# Designing a minibinder for a Skermanella DUF6306 protein

The target is a DUF6306 domain-containing protein from Skermanella.

Target sequence: MSELETASCASPPCLAAEIDPAYSKAPIADPIADDELARRLNVMLEVGRASAKALTALVAEFEPPEATDLLMSVQRNQARFCGVLTRVVTQLGETPSHATSGLHDEVLGLDALGERLALLNGGMAWVVGQFDDTLPRVASDELCGVLADLRETHRVDLKDCETLLDWFSQRG

Starting binder: MRGPSSEAIAAWLRGNIEEWAKIGFEDEAEEAARLFERFEELRAAGLEEEMREEAREILRTLARD

Here is the predicted structure of the unmutated complex.
């Protein structure tokens, strides 16, 4: 009985048996300790805080109108991202960071919307990279799923913001 | 092409104020909430320009620092 049900590890973040017919589980080779995970999530939280603040400032101008709906959506996703990370860090028994990354000041120091968006995309791409490095080490299936969903939201927002930049390019 | 409707702006501002409090910006959220009451009065009165200026002030409050 037990051998027929043998996969007993945290799944890879992108696959589960109920979602992918070819799914199989593998053991976690190098599980991340809760304090190290929280440390990484706190740095991502600081970047997310900076992104949310910068996007709020950009939407406050309501220009250009073609970009406003996307910027509002991306800003909302960054704020939600910060909320989820705050809860996860607390659930890990650690203290959520109150700091804001210097990315906020860097973005607002640029003049052109396209340059600001490119820098914000850099921050979101960095977060995706951190999840790419971290998720294979997350033992909890539930937590891995939560974090993978945040990574996917960032990937979608990155693609949308790249489309927006291309749109501005075509107008030039 | 037009920007977002006043209803969409209101919903977005309310959601932001609520999330700001959850993510450690409680003082900014509280001040923004007081401004949001005035925003809603202006929106209900159809005072579009004043409403949009109040929205900007709310966003500047949330974006502080």
């Amino acid at each position: 009985m037990s051998e027929l049900e043998t996969a007993s590890c945290a799944s890879p973040p992108c696959l589960a048996a109920e979602i992918d017919p070819a799914y199989s589980k593998a053991p976690i080779a190098d599980p991340i300790a809760d304090d190290e995970l929280a440390r990484r999530l706190n740095v991502m939280l600081e970047v997310g805080r900076a992104s949310a603040k910068a996007l709020t400032a950009l939407v406050a101008e309501f220009e250009p109108p073609e970009a406003t709906d996307l910027l509002m959506s991306v800003q909302r996703n960054q704020a939600r991202f910060c909320g989820v990370l705050t809860r996860v860090v607390t659930q890990l028994g650690e203290t959520p960071s109150h700091a804001t990354s210097g990315l906020h000041d860097e973005v607002l120091g640029l003049d052109a919307l396209g340059e600001r968006l490119a820098l914000l995309n850099g921050g979101m791409a960095w977060v995706v990279g951190q999840f790419d490095d971290t998720l294979p080490r997350v033992a909890s299936d539930e937590l891995c799923g939560v974090l993978a969903d945040l990574r996917e939201t960032h990937r979608v927002d990155l693609k949308d913001c790249e489309t927006l930049l291309d749109w501005f390019s075509q107008r030039g | 092409m037009r920007g977002p409707s006043s209803e969409a702006i209101a919903a977005w501002l309310r959601g932001n104020i609520e999330e700001w409090a959850k993510i450690g910006f409680e003082d900014e959220a509280e001040e923004a909430a007081r401004l949001f009451e005035r925003f809603e009065e202006l929106r209900a009165a159809g005072l579009e320009e004043e409403m949009r200026e109040e929205a900007r002030e709310i966003l500047r409050t949330l974006a502080r620092d």

All structures and shifts in binding described here are computer predictions, with nothing measured at the bench.

## Candidate 1

In the starting binder, F25 lies against the target's R49 and K53, D65 grazes target H104 and D105, and G15 has no steady partner. What does G15→A + F25→E + D65→R do?

Result: Predicted affinity rises sharply, making this the best design so far. A15 meets target R76, and E25 forms salt bridges with R49 and K53. R65 pairs with D105, rests on H104 and hydrogen-bonds to the backbone of target T100. Better charge matching is a likely reason, though no change is tested alone.

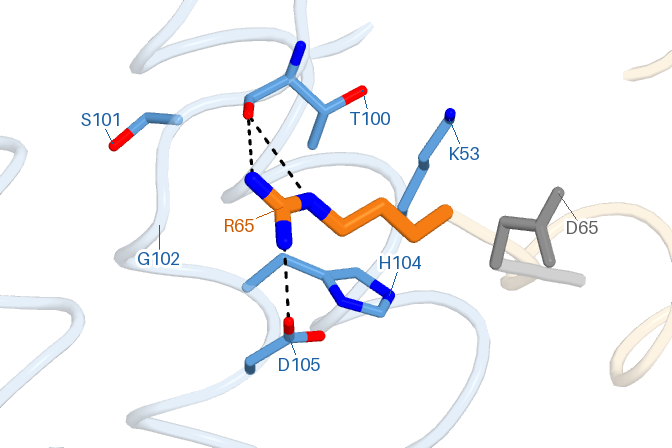
D65→R near target T100, H104 and D105, with the old side chain gray, the new one orange and target residues blue. The close-ups each come from a single predicted structure, whose polar contacts are dashed; the text goes by what most predictions agree on, which may be fewer bonds.

## Candidate 2

Binder P4 touches target T68 and M72, E25 holds its salt bridges, and R64's backbone hydrogen-bonds to target K53. How does P4→V + E25→D + R64→Y compare?

Result: It scores far below the best design so far. The binder cannot be placed reliably, so contacts offer no explanation.

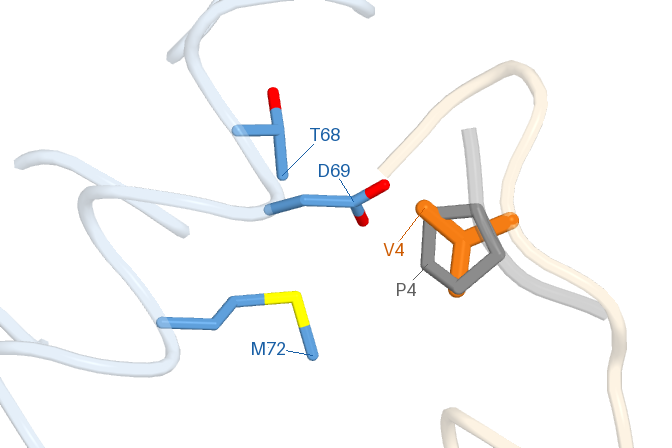
P4→V beside target T68, D69 and M72.

## Candidate 3

Binder N16 hydrogen-bonds to target Q75, A63 sits against target T56 and A57, and R65 pairs with target D105. What follows from N16→E + A63→R + R65→N?

Result: Predicted affinity falls steeply. The binder docks differently, and none of the three positions keeps a steady contact. Arginine may be too large for alanine's place, and asparagine cannot supply R65's charge.

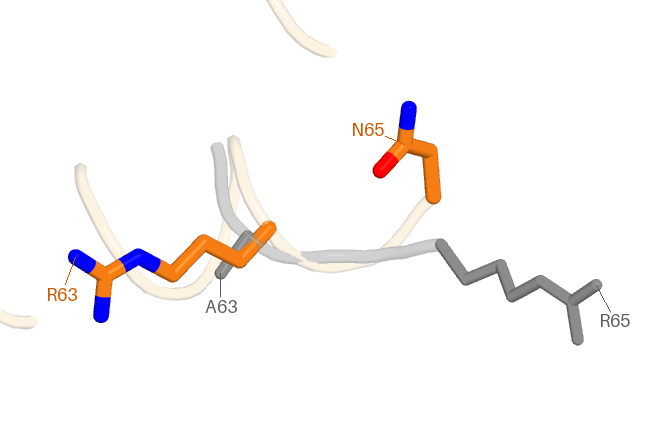
R65→N and A63→R, with the old binder laid onto the new pose and no target residue near enough to draw.

## Candidate 4

Binder I23 touches target C82, while E25 and R65 both face opposite charges on the target. Where does I23→F + E25→K + R65→N land?

Result: This is a far poorer predicted binder, with no trustworthy placement. Lysine may be repelled by target R49 and K53, compounding the loss of R65's salt bridge.

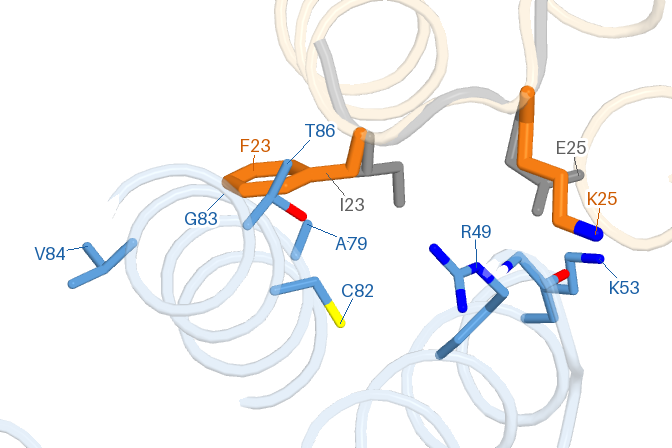
I23→F and E25→K laid onto the earlier pose, near target R49, K53 and C82.

## Candidate 5

Binder A15, N16 and R65 contact target R76, Q75 and D105, respectively. What happens with A15→W + N16→H + R65→V?

Result: The calculation strongly disfavors it and leaves the complex uncertain. Tryptophan might crowd R76, and valine lacks both the reach and the charge to pair with D105.

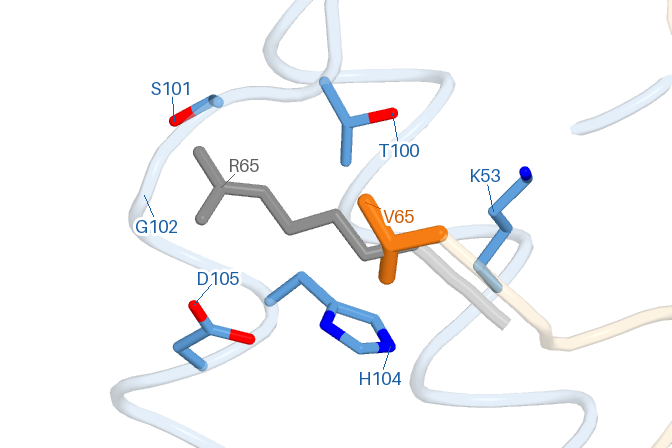
R65→V near target T100, H104 and D105.

## Candidate 6

Binder P4 rests on target T68 and M72, G24 brushes target H98, and A63 fits against target T56 and A57. Does P4→M + G24→A + A63→N help or hurt?

Result: Predicted affinity falls. The binder shifts, leaving all three positions without steady partners. Asparagine may fit poorly where alanine sat, or the loop may need glycine's flexibility.

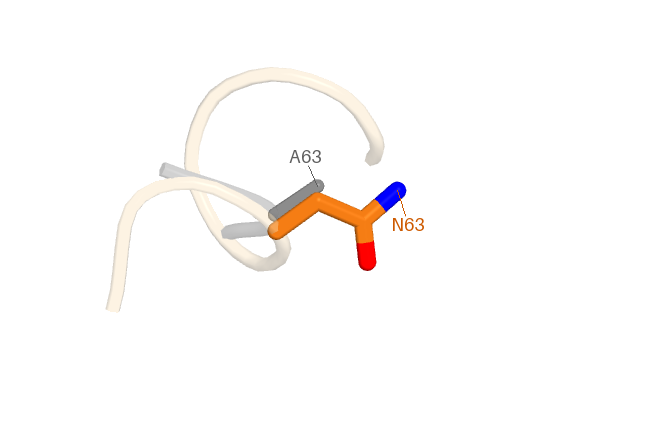
A63→N, with the old binder laid onto the new pose and no target residue within drawing distance.

## Candidate 7

The binder's E25 and R65 make salt bridges to the target, and A63's backbone hydrogen-bonds to target H104. How does E25→N + A63→R + R65→N fare?

Result: It scores far below the best design so far, and no dependable arrangement emerges. Losing both charged anchors while adding bulk at position 63 is a plausible cause.

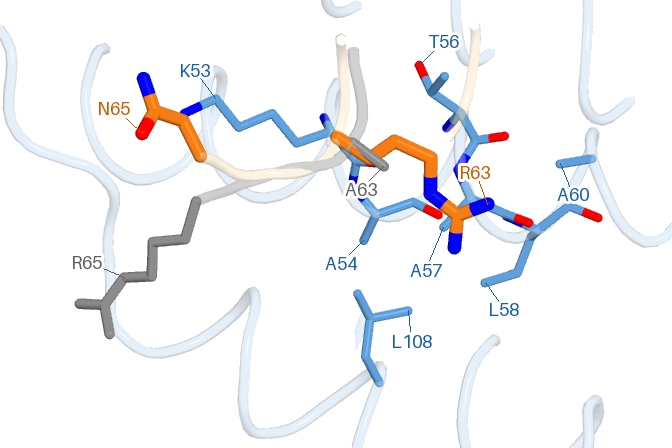
A63→R and R65→N laid onto the earlier pose, near target K53, T56 and A57.

## Candidate 8

Binder E19 lies against target A79, G24 skims target H98, and L62 only grazes target K53 and T56. What comes of E19→H + G24→N + L62→F?

Result: Predicted affinity drops sharply. The modelled complex is too uncertain to show why, though lightly touching residues could still matter to the binder's shape.

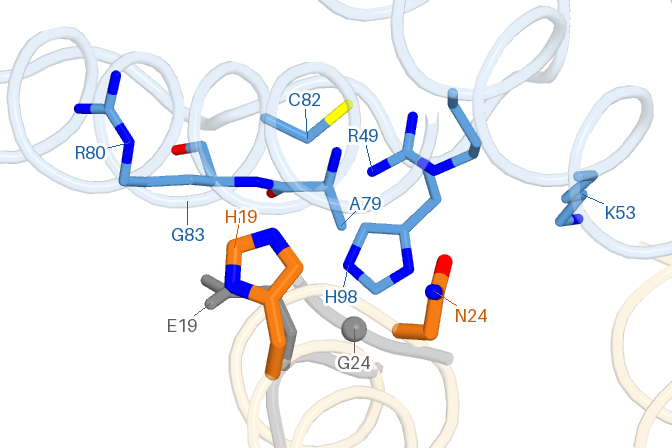
E19→H and G24→N laid onto the earlier pose, near target A79, R80 and H98.

## Candidate 9

Binder N16 hydrogen-bonds to target Q75, K22 just reaches target T86, and E25 pairs with target R49 and K53. Which way does N16→S + K22→Y + E25→T move the prediction?

Result: It is a poorer predicted binder. S16 keeps the bond to Q75, and Y22 spreads over target C82, G83 and T86, but T25 has no steady partner. Binder W20 also loses target A52, and I23 moves off C82. The new packing apparently does not repay these losses.

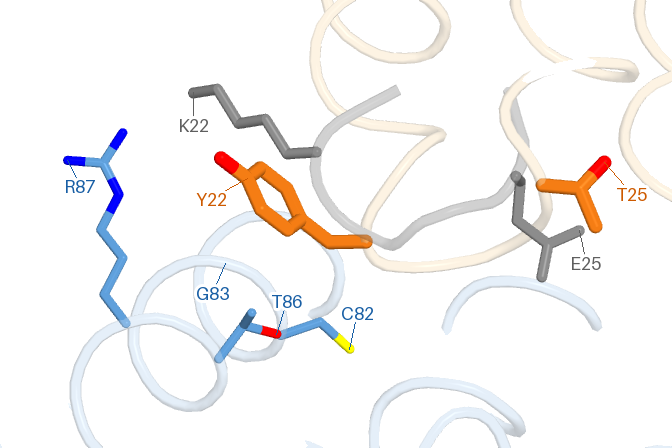
K22→Y and E25→T, with the old binder laid onto the new pose, near target C82, G83 and T86.

## Candidate 10

In the binder, P4 touches target T68 and M72, I23 touches target C82, and R56 leans on target F62. What is the effect of P4→N + I23→L + R56→Y?

Result: It is heavily disfavored by the calculation. Without a credible docking, the loss cannot be traced to any one contact.

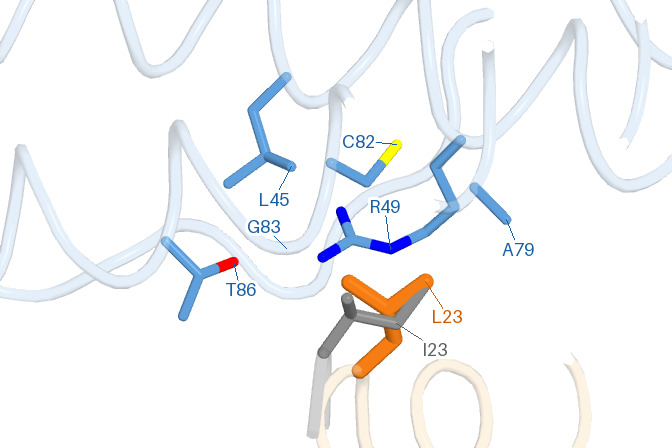
I23→L near target R49, A79 and C82.

## Candidate 11

Binder P4 contacts target T68 and M72. Binder W12 covers target V59, M72, Q75 and R76 and hydrogen-bonds to M72's backbone, while L47 has no steady partner. How does P4→L + W12→F + L47→R turn out?

Result: Predicted affinity rises greatly, and this becomes the best design so far. L4 rests on M72, F12 keeps tryptophan's packing partners without the hydrogen bond, and R47 stays off the interface. Binder N16 gains a hydrogen bond to R76, and R65's backbone gains one to target K53. The smaller ring may let the first helix seat better, but the three changes share the credit.

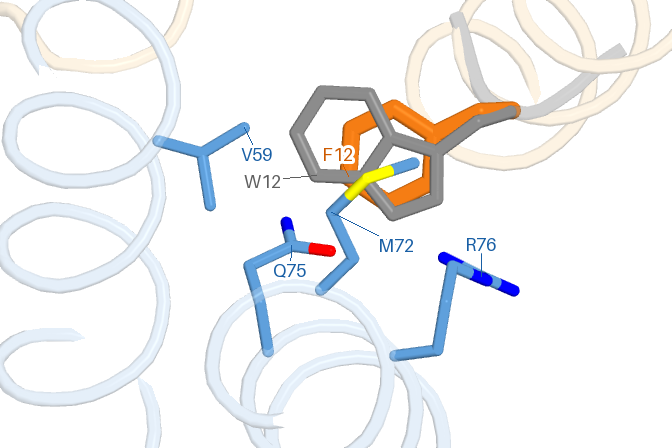
W12→F among target V59, M72, Q75 and R76.

## Candidate 12

Binder R2 forms a salt bridge with target E63, L4 touches target M72, and E25 pairs with target R49 and K53. What about R2→E + L4→A + E25→F?

Result: Predicted affinity is about level, and the changes are not kept. E2 only brushes the target, A4 still meets M72, and F25 lies against R49 and K53. Binder E28 now pairs with K53, which may offset the lost charge.

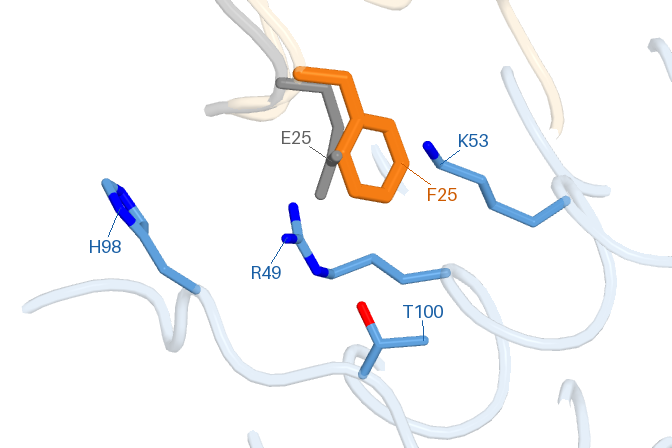
E25→F beside target R49 and K53.

## Candidate 13

Binder F12 covers target V59, M72, Q75 and R76, A15 also touches R76, and K22 grazes target T86. What does F12→V + A15→L + K22→E bring?

Result: The candidate is a much poorer predicted binder, and its position is unresolved. Valine is probably too small to span the ring's patch, and leucine may crowd R76.

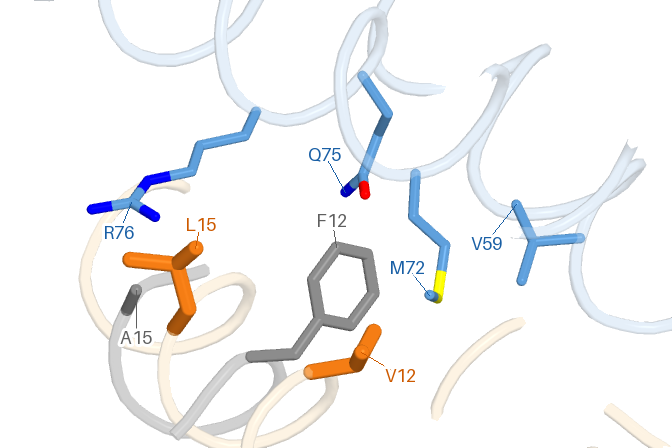
F12→V and A15→L near target V59, M72, Q75 and R76.

## Candidate 14

Binder R2 pairs with target E63, W20 rests on target A52, and E37 has no steady contact. How does the calculation treat R2→E + W20→F + E37→R?

Result: Predicted affinity falls a long way. Neither E2 nor R37 engages the target, and F20 touches target K53 instead. Binder F12 loses target Q75, and N16 loses target R76. Because R2→E is tolerated in candidate 12, suspicion falls on the smaller ring at position 20, though E37→R could contribute.

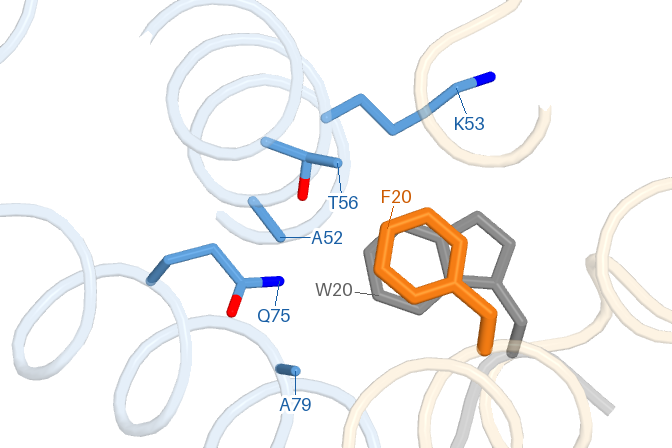
W20→F near target A52, K53 and A79.

## Candidate 15

Binder E25 bridges to target R49 and K53, M51 has no steady partner, and A63 nestles against target T56 and A57. Where does E25→F + M51→L + A63→R rank?

Result: It scores far below the best design so far, with no reliable placement. E25→F is tolerated in candidate 12, whereas every candidate that enlarges A63 loses ground, suggesting a lack of room there.

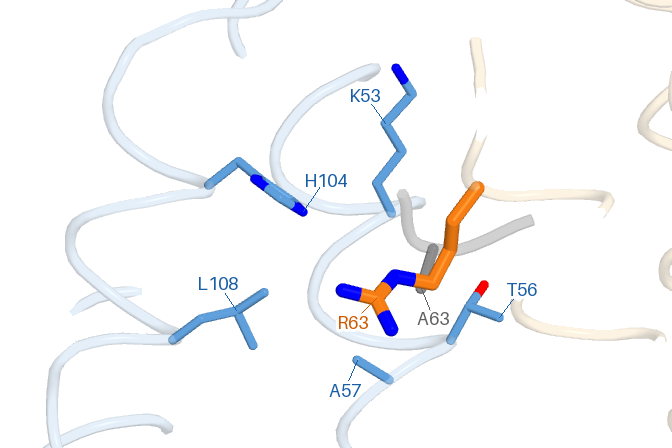
A63→R near target T56, A57 and H104.

## Candidate 16

Binder F12 covers the patch around target M72, N16 hydrogen-bonds to target Q75 and R76, and R56 now pairs with target E63. What happens after F12→W + N16→D + R56→N?

Result: The calculation strongly disfavors it and settles on no clear complex. Tryptophan docks in earlier designs, so disturbed polar contacts at positions 16 and 56 may share the blame.

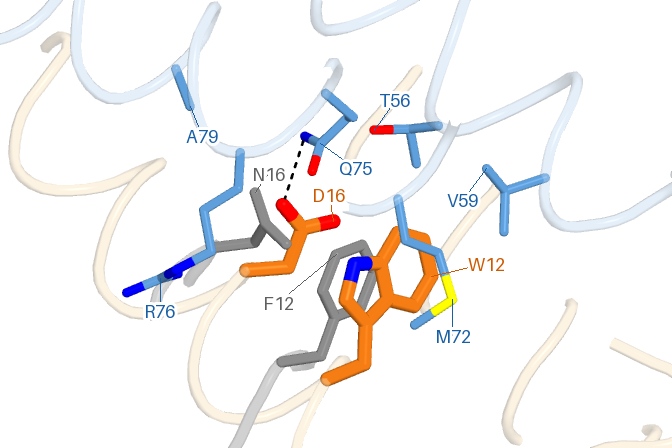
F12→W and N16→D near target V59, M72, Q75 and R76.

## The final design and what the target wants

The overall best is candidate 11, which carries P4→L + W12→F + G15→A + F25→E + L47→R + D65→R and is a far better predicted binder than the start.

Final binder: MRGLSSEAIAAFLRANIEEWAKIGEEDEAEEAARLFERFEELRAAGREEEMREEAREILRTLARR

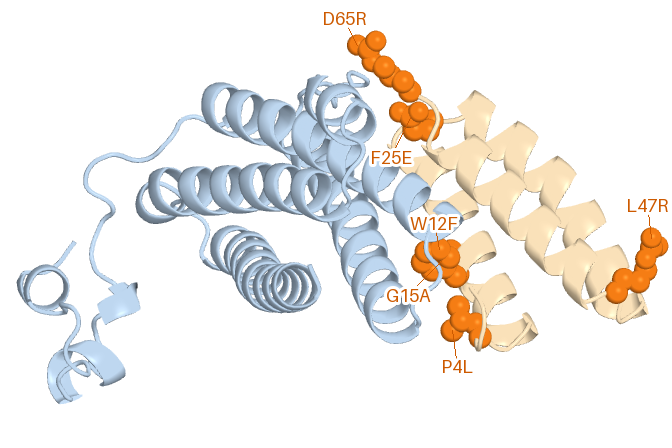
The final complex, with the target pale blue, the binder pale orange and side chains that differ from the start as orange spheres.

Since changes always come in groups, preferences at single positions are inferences. Along the binder's first helix, the predictions favor an aromatic F12 over target V59 and M72, a small A15, and a neutral, polar N16 bonding to target Q75 and R76. Bulky W20 and hydrophobic I23 continue the packing onto target A52 and C82. On the third helix, hydrophobic L59, which is never varied, and tiny A63 cover the area around target T56.

Around this core, the predictions favor complementary charges: binder R65 toward target D105, R2 and R56 toward target E63, and E25 toward target R49 and K53. R2 appears replaceable, and phenylalanine can serve at position 25. They disfavor combinations that enlarge binder A15 or A63, remove the ring at position 12, shrink W20, or replace N16 or R65.